Scientist: The target is the SUKH-4 immunity protein of a toxin-antitoxin system from Cytophagales, possibly just one domain of it.

Target sequence: MISHIKSDKSSDQLIRELMDLNIEVGMVEFTDKEDLLRLPSSFEKIGNFELDILAIDIDSELVVMIDHDKPDFIMGKVAQNITQFVEALKLIEAFFEMSMEDDELYADEEAMRKVTSKSSSIAGDQDYLWFYDMMLGI

Starting minibinder: MTLLEFAKELAKEENGEPYKVYSSEDGSKVMFFFDNGDIWYFEIEEDGNTLYAFKIRFTEDGSVKLEAFEVIQ

In silico complex, binder last:
């Protein structure tokens, strides 16, 4: 579970740990599995969201999502860096764990929006909200 | 003491009363929403005769804090 991952380490160590443990949160999977699409050298793959690619922009450290069919198309920014992405996903994981046990939470759109807004804030900016909304299907 | 009772006591001491409270049917998971924007998540785990609570606090400043507690039922 991502909640047990300590993120007070280098980005390289954090990524290696996530991949080695095959950490998954909803549709997010941390993996270095080869995609059919070859990424530009400016991106370092960290995983997938379904078929789409999660990567780090090497120059900016931003976590981005890249369309699996369009190699030069960034679908959007996801987090300020890998550390804040991991921390944001801890809240998403907690929500999923709680929602599996409480049908009222799963139906509580206000709570869902608080969770995605908070996750986006943890990820570093409200510009990342689109991703966390998508993770919760709102 | 249940996880929910433990969590409420801790909230009273540290952050005040949550305005939304969710608890799993088996009492193993609790989630609190606070007016200050904090979200707390608790998950209980049994190890022999001892219950442990893992608390994750998601704060308004964007920090995420994990704590572990020995909980007496």
């Amino acid at each position: 579970m991502i909640s047990h991952i300590k993120s007070d380490k280098s980005s390289d160590q954090l990524i290696r740990e996530l991949m080695d443990l095959n950490i998954e949160v909803g549709m997010v999977e941390f993996t270095d599995k080869e995609d059919l699409l070859r990424l530009p050298s400016s991106f370092e793959k960290i995983g997938n969201f379904e078929l789409d690619i999660l990567a780090i922009d090497i120059d900016s450290e931003l976590v981005v999502m890249i369309d699996h069919d369009k190699p030069d198309f960034i679908m959007g920014k996801v987090a300020q860096n890998i550390t804040q992405f991991v921390e944001a996903l801890k809240l998403i994981e907690a929500f999923f764990e709680m929602s599996m046990e409480d049908d009222e939470l799963y139906a509580d759109e206000e709570a869902m929006r608080k969770v995605t807004s908070k996750s986006s804030s943890i990820a570093g900016d409200q510009d990342y909200l689109w991703f966390y909304d998508m993770m919760l299907g709102i | 003491m249940t996880l929910l009772e433990f969590a409420k006591e801790l909230a009273k001491e540290e952050n005040g009363e949550p305005y939304k409270v969710y608890s799993s049917e088996d009492g193993s998971k609790v989630m609190f929403f606070f007016d200050n924007g904090d979200i707390w998540y608790f998950e209980i785990e049994e190890d022999g005769n001892t219950l442990y609570a893992f608390k994750i606090r998601f704060t308004e400043d964007g920090s995420v804090k994990l704590e572990a507690f020995e909980v007496i039922q």

All structures and outcomes here are computed predictions, not measurements.

What happens if the binder takes serine 24 to tryptophan, methionine 31 to valine and glycine 62 to isoleucine?

Colleague: Predicted affinity falls sharply, and no reliable pose emerges. In the parent sequence, Ser24 rests against the target's Glu101, Met31 covers its Ala94 and Met98, and Gly62 grazes its Ile122. Crowding or lost packing could be responsible, but the swaps can't be separated.

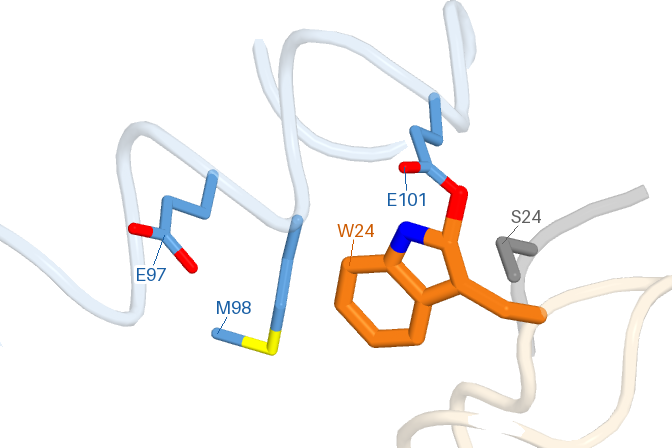
Serine 24 to tryptophan, with the old side chain gray, the new one orange, and the target's Glu97, Met98 and Glu101 blue. Each close-up shows one of several predicted models, with close polar atoms joined by dashes; the text counts only contacts that most of the models share.

Scientist: How about lysine 20 to histidine, serine 23 to glutamine and isoleucine 56 to proline?

Colleague: They are expected to hurt badly. Lys20 forms salt bridges with the target's Asp108 and Glu110, whereas histidine only brushes Asp108. Gln23 makes little contact, and proline may distort the fourth strand. A backbone hydrogen bond to the target's Lys118 also goes.

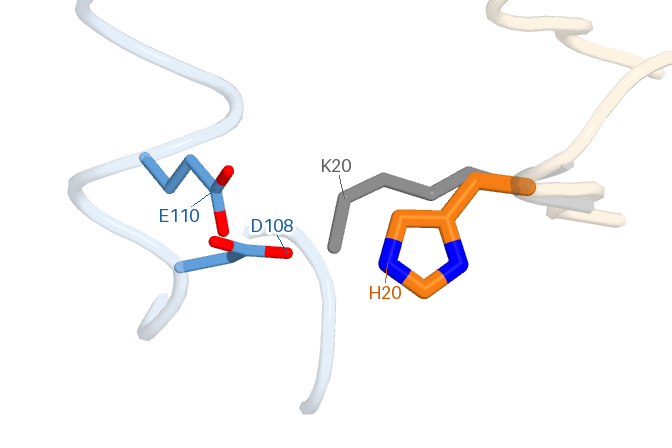
Lysine 20 to histidine, near the target's Asp108 and Glu110.

Scientist: And phenylalanine 33 to histidine?

Colleague: Predicted affinity falls. From the second strand, Phe33 lies against the target's Leu105, Ala111, Lys114 and Val115; histidine keeps only Ala111. A polar ring probably suits this largely greasy patch poorly.

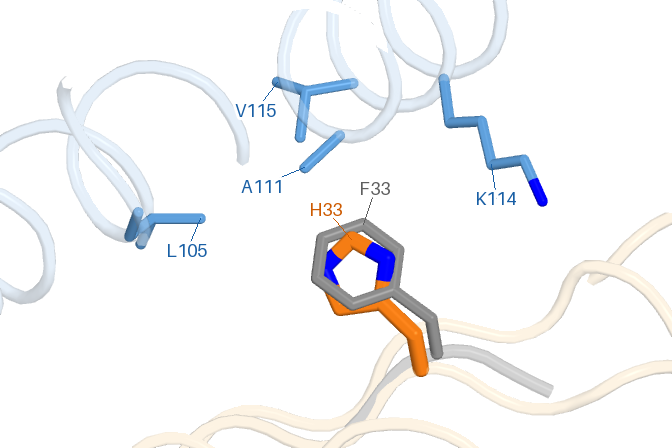
Phenylalanine 33 to histidine, with the target's Leu105, Ala111, Lys114 and Val115.

Scientist: What does isoleucine 39 to glycine do?

Colleague: Predicted affinity drops steeply, leaving no dependable pose. Ile39, on the third strand, nestles against the target's Leu91, Val115 and Lys118. Glycine likely leaves a cavity and loosens the strand.

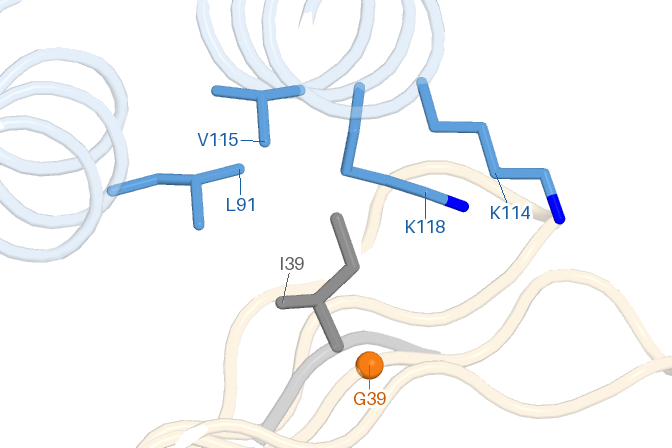
Isoleucine 39 to glycine, with the target's Leu91, Val115 and Lys118.

Scientist: Leucine 10 to isoleucine?

Colleague: That is expected to help, and the variant becomes the parent sequence. Neither side chain at this helix position steadily touches the target, so contacts don't explain the gain.

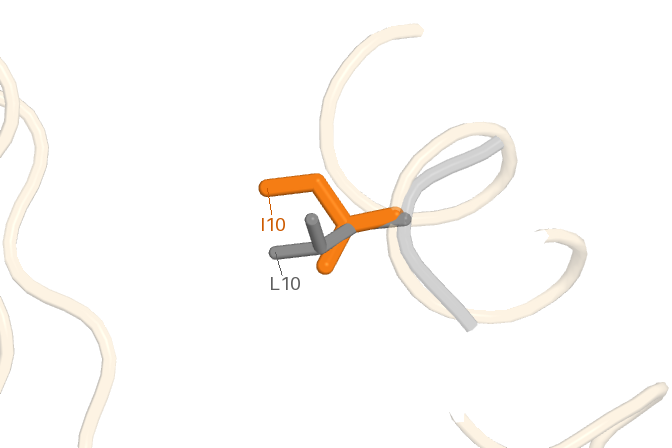
Leucine 10 to isoleucine, with no target residue close enough to draw.

Scientist: What about lysine 29 to methionine, aspartate 38 to glutamate and glutamate 70 to arginine?

Colleague: Predicted affinity rises, and all three carry forward. Met29 lies where lysine did, against the target's Glu97, Met98 and Glu101, while positions 38 and 70 make no lasting contact. The binder's Asp26 and Glu43 no longer sit close to the target's Glu101 and Glu97. Less repulsion may contribute, though no single swap can be credited.

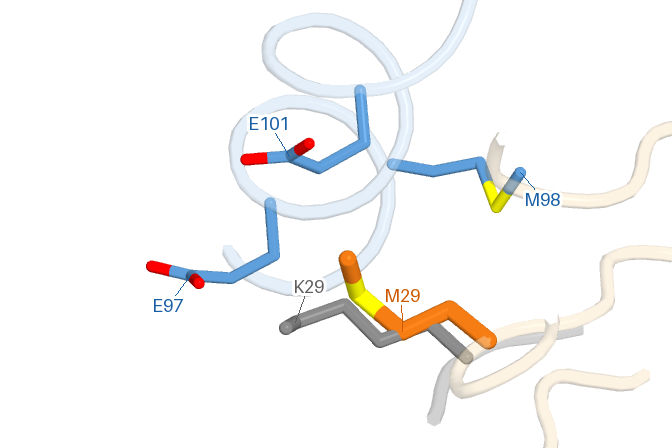
Lysine 29 to methionine, with the target's Glu97, Met98 and Glu101.

Scientist: And glutamate 45 to serine?

Colleague: It is expected to hurt a great deal. Glu45, on the third strand, hydrogen-bonds to the target's His4, and serine doesn't. The binder's Phe58 also leaves the target's Lys90, Leu91 and Ile122, while its Phe54 moves onto Leu91 and Ala94. That rearrangement may be the larger cost.

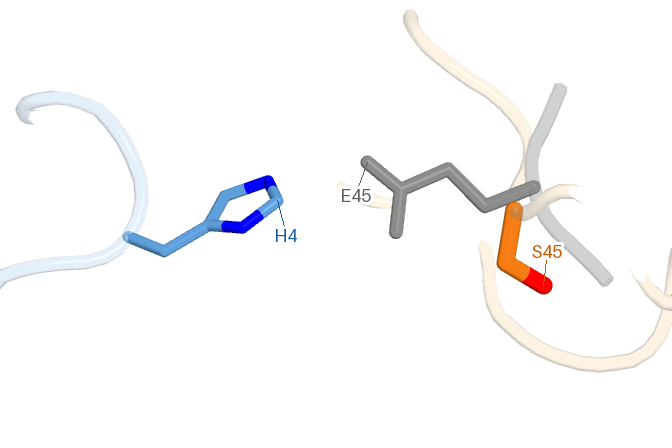
Glutamate 45 to serine, near the target's His4.

Scientist: Next door, glutamate 46 to glutamine?

Colleague: Predicted affinity holds steady, so the parent sequence stays. Neither residue engages the target, although the pose shifts and Glu45 loses its bond to the target's His4. That bond alone seems dispensable.

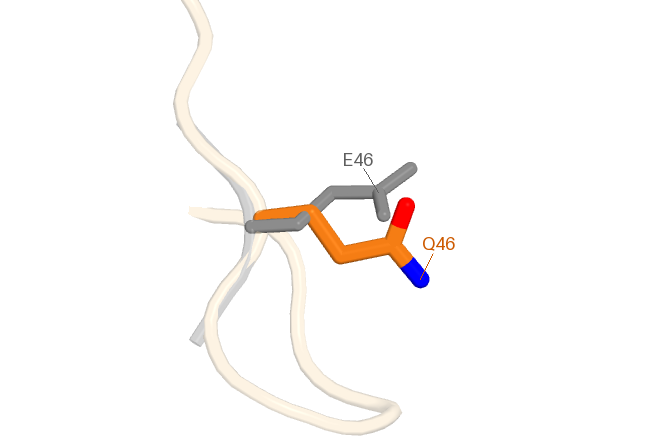
Glutamate 46 to glutamine, with the old binder laid onto the new pose and no target residue close enough to draw.

Scientist: Glutamate 60 to tyrosine?

Colleague: No real change is expected. Both side chains merely skim the target's Lys118 from a loop, so the ring finds little to grip.

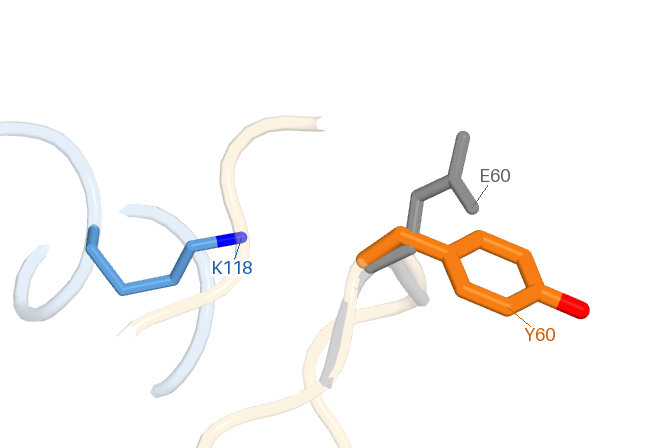
Glutamate 60 to tyrosine, near the target's Lys118.

Scientist: Suppose we combine serine 24 to alanine, glutamate 25 to aspartate and phenylalanine 58 to tryptophan.

Colleague: Predicted affinity falls a long way. The loop swaps keep similar contacts with the target's Glu101. Trp58 adds the target's Ala94 to Lys90, Leu91 and Ile122, but the binder's Ile39, Tyr41 and Val64 each lose a contact. The bigger ring may displace its neighbors, though it isn't tested alone.

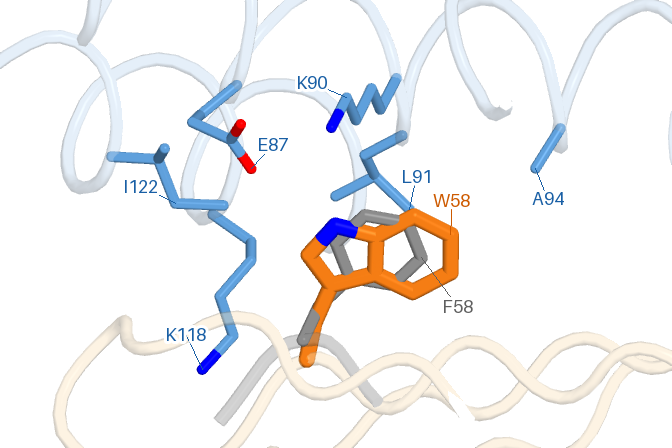
Phenylalanine 58 to tryptophan, with the target's Lys90, Leu91, Ala94 and Ile122.

Scientist: What about leucine 3 to lysine?

Colleague: Predicted affinity rises, making this the parent sequence. Position 3, in the helix, has no stable target contact either way. The binder's Tyr22 picks up the target's Met98, while Met29 loses the target's Glu97 and Glu45 loses its His4. Added positive charge might suit this acidic target, but the contacts give no clear cause.

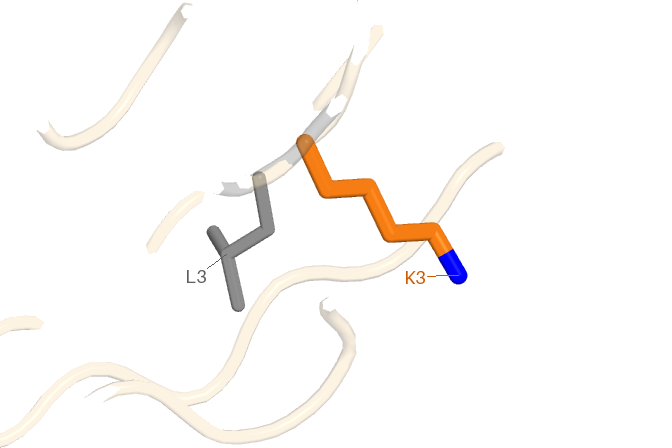
Leucine 3 to lysine, with no target residue close enough to draw.

Scientist: Phenylalanine 54 to asparagine?

Colleague: Predicted affinity barely moves. The fourth-strand ring leans on the target's His4 and asparagine gives that up, suggesting the contact is worth little.

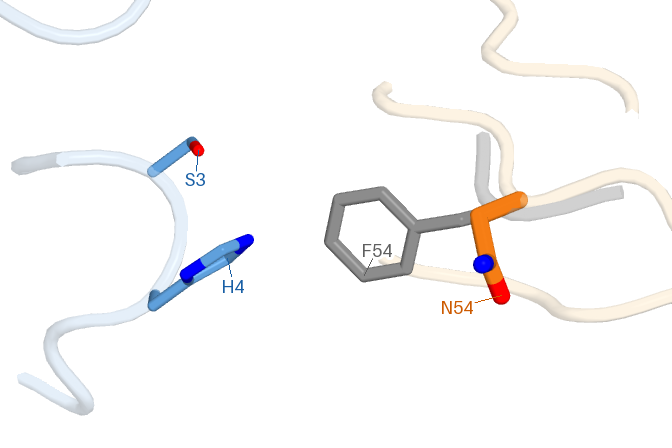
Phenylalanine 54 to asparagine, near the target's Ser3 and His4.

Scientist: And tyrosine 22 to phenylalanine?

Colleague: That is expected to be neutral. The first-strand ring still meets the target's Met98, Asp102, Glu104 and Leu105. It trades a hydrogen bond to Asp108 for packing against Asp108 and Ala111, so the hydroxyl appears optional.

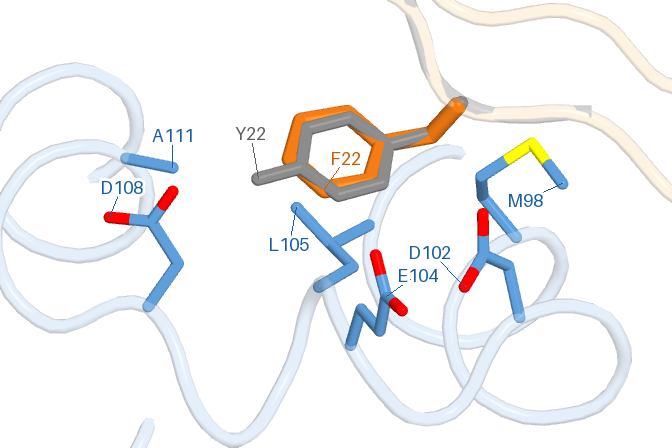
Tyrosine 22 to phenylalanine, with the target's Met98, Asp102, Glu104, Leu105, Asp108 and Ala111.

Scientist: How does serine 24 to histidine fare?

Colleague: It is expected to hurt. Histidine keeps the target's Glu101, adds Met98 and hydrogen-bonds to the backbone of Glu97. However, the binder's Tyr22 and Met29 lose Met98, and its Ser23 loses a backbone hydrogen bond to the target's Asp102. The new contacts seem to come at the neighbors' expense.

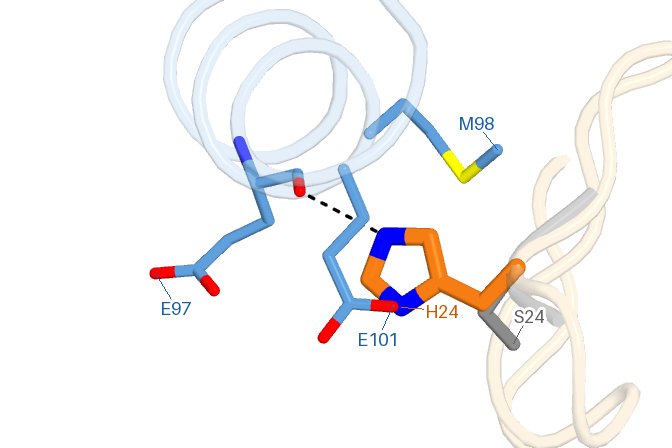
Serine 24 to histidine, with the old binder laid onto the new pose, beside the target's Glu97, Met98 and Glu101.

Scientist: Phenylalanine 33 to leucine?

Colleague: Predicted affinity stays about level. Like histidine, leucine keeps only the target's Ala111, and the binder's Lys20 loses its salt bridge to Glu110. Since only histidine carries a penalty, nonpolar character probably matters more here than the ring's reach.

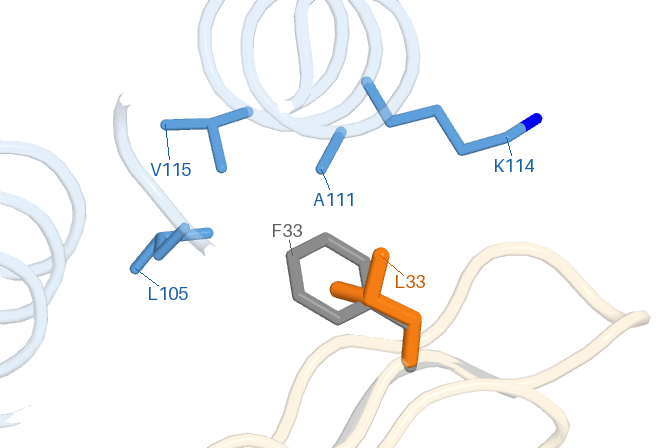
Phenylalanine 33 to leucine, with the target's Leu105, Ala111, Lys114 and Val115.

Scientist: What of lysine 20 to tyrosine, serine 23 to glutamine and glutamate 43 to aspartate?

Colleague: A large fall in affinity is predicted. Tyr20 hydrogen-bonds to the target's Asp108 but gives up both salt bridges. Gln23 loses the backbone bond to the target's Asp102, and the shorter Asp43 loses a hydrogen bond to its His4. Both variants replacing Lys20 also carry Gln23, so the blame stays unassigned.

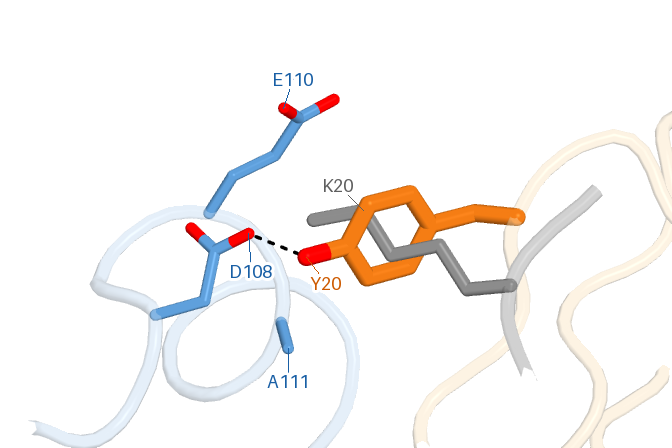
Lysine 20 to tyrosine, with the target's Asp108, Glu110 and Ala111.

Scientist: And serine 24 to lysine, phenylalanine 33 to histidine and glutamate 60 to serine?

Colleague: Together they are expected to hurt severely, and the pose becomes uncertain. His33 is already unfavorable alone. Lysine might crowd the loop beside the target's Glu101 despite its opposite charge, and Glu60 had little contact to lose, but neither swap is isolated.

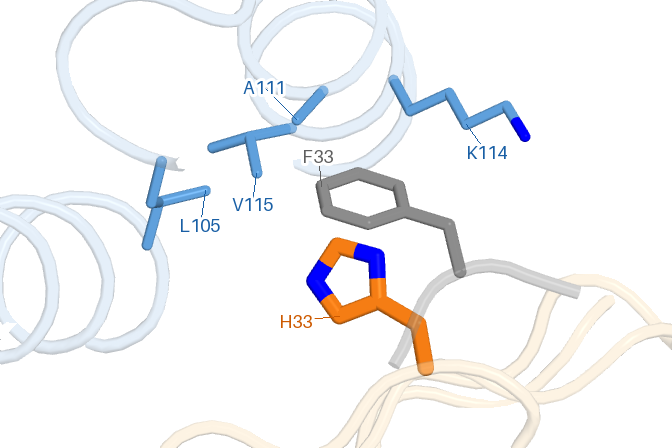
Phenylalanine 33 to histidine, shown with the target's Leu105, Ala111, Lys114 and Val115.

Scientist: Isoleucine 56 to leucine?

Colleague: Predicted affinity is essentially unchanged. Isoleucine rests on the target's Ser3 and leucine only grazes it, so this contact seems minor.

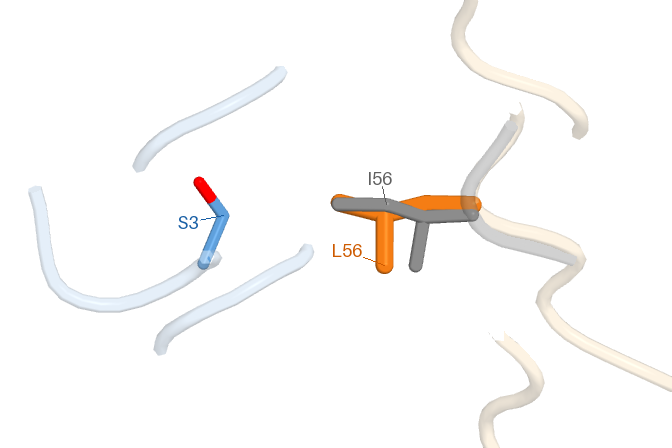
Isoleucine 56 to leucine, near the target's Ser3.

Scientist: Which design comes out best?

Colleague: The parent sequence carrying Lys3, Ile10, Met29, Glu38 and Arg70. Its predicted affinity is far above the start's, and its interface is modelled with confidence. Of those five residues, only Met29 steadily touches the target.

Final sequence: MTKLEFAKEIAKEENGEPYKVYSSEDGSMVMFFFDNGEIWYFEIEEDGNTLYAFKIRFTEDGSVKLEAFRVIQ

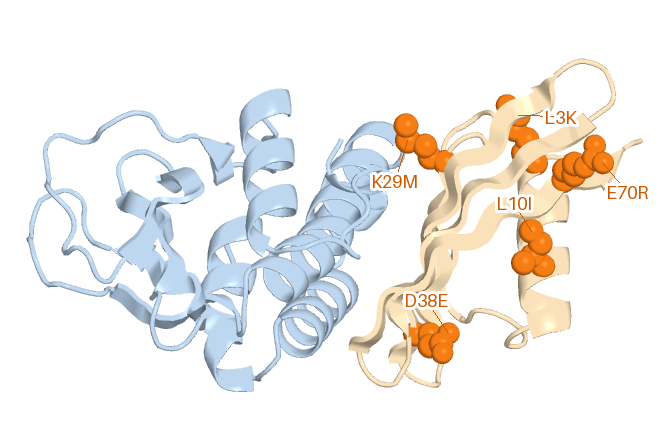
The final complex, with the target pale blue, the binder pale orange and the changed side chains as orange spheres.

Scientist: So what does this target want?

Colleague: The predictions favor a sheet laying nonpolar side chains across the target's helices: isoleucine at binder position 39, phenylalanine or leucine at 33, and tyrosine or phenylalanine at 22. Met29, Met31 and Phe58 extend that surface, and Lys20 pairs with the target's Asp108 and Glu110, though these four are only changed alongside others. Serine at 24 and glutamate at 45 are best kept, while 46, 54, 56 and 60 each tolerate a swap. The predictions disfavor glycine at 39, histidine at 24 or 33, serine at 45, and possibly acidic side chains close to the target's Glu97 and Glu101.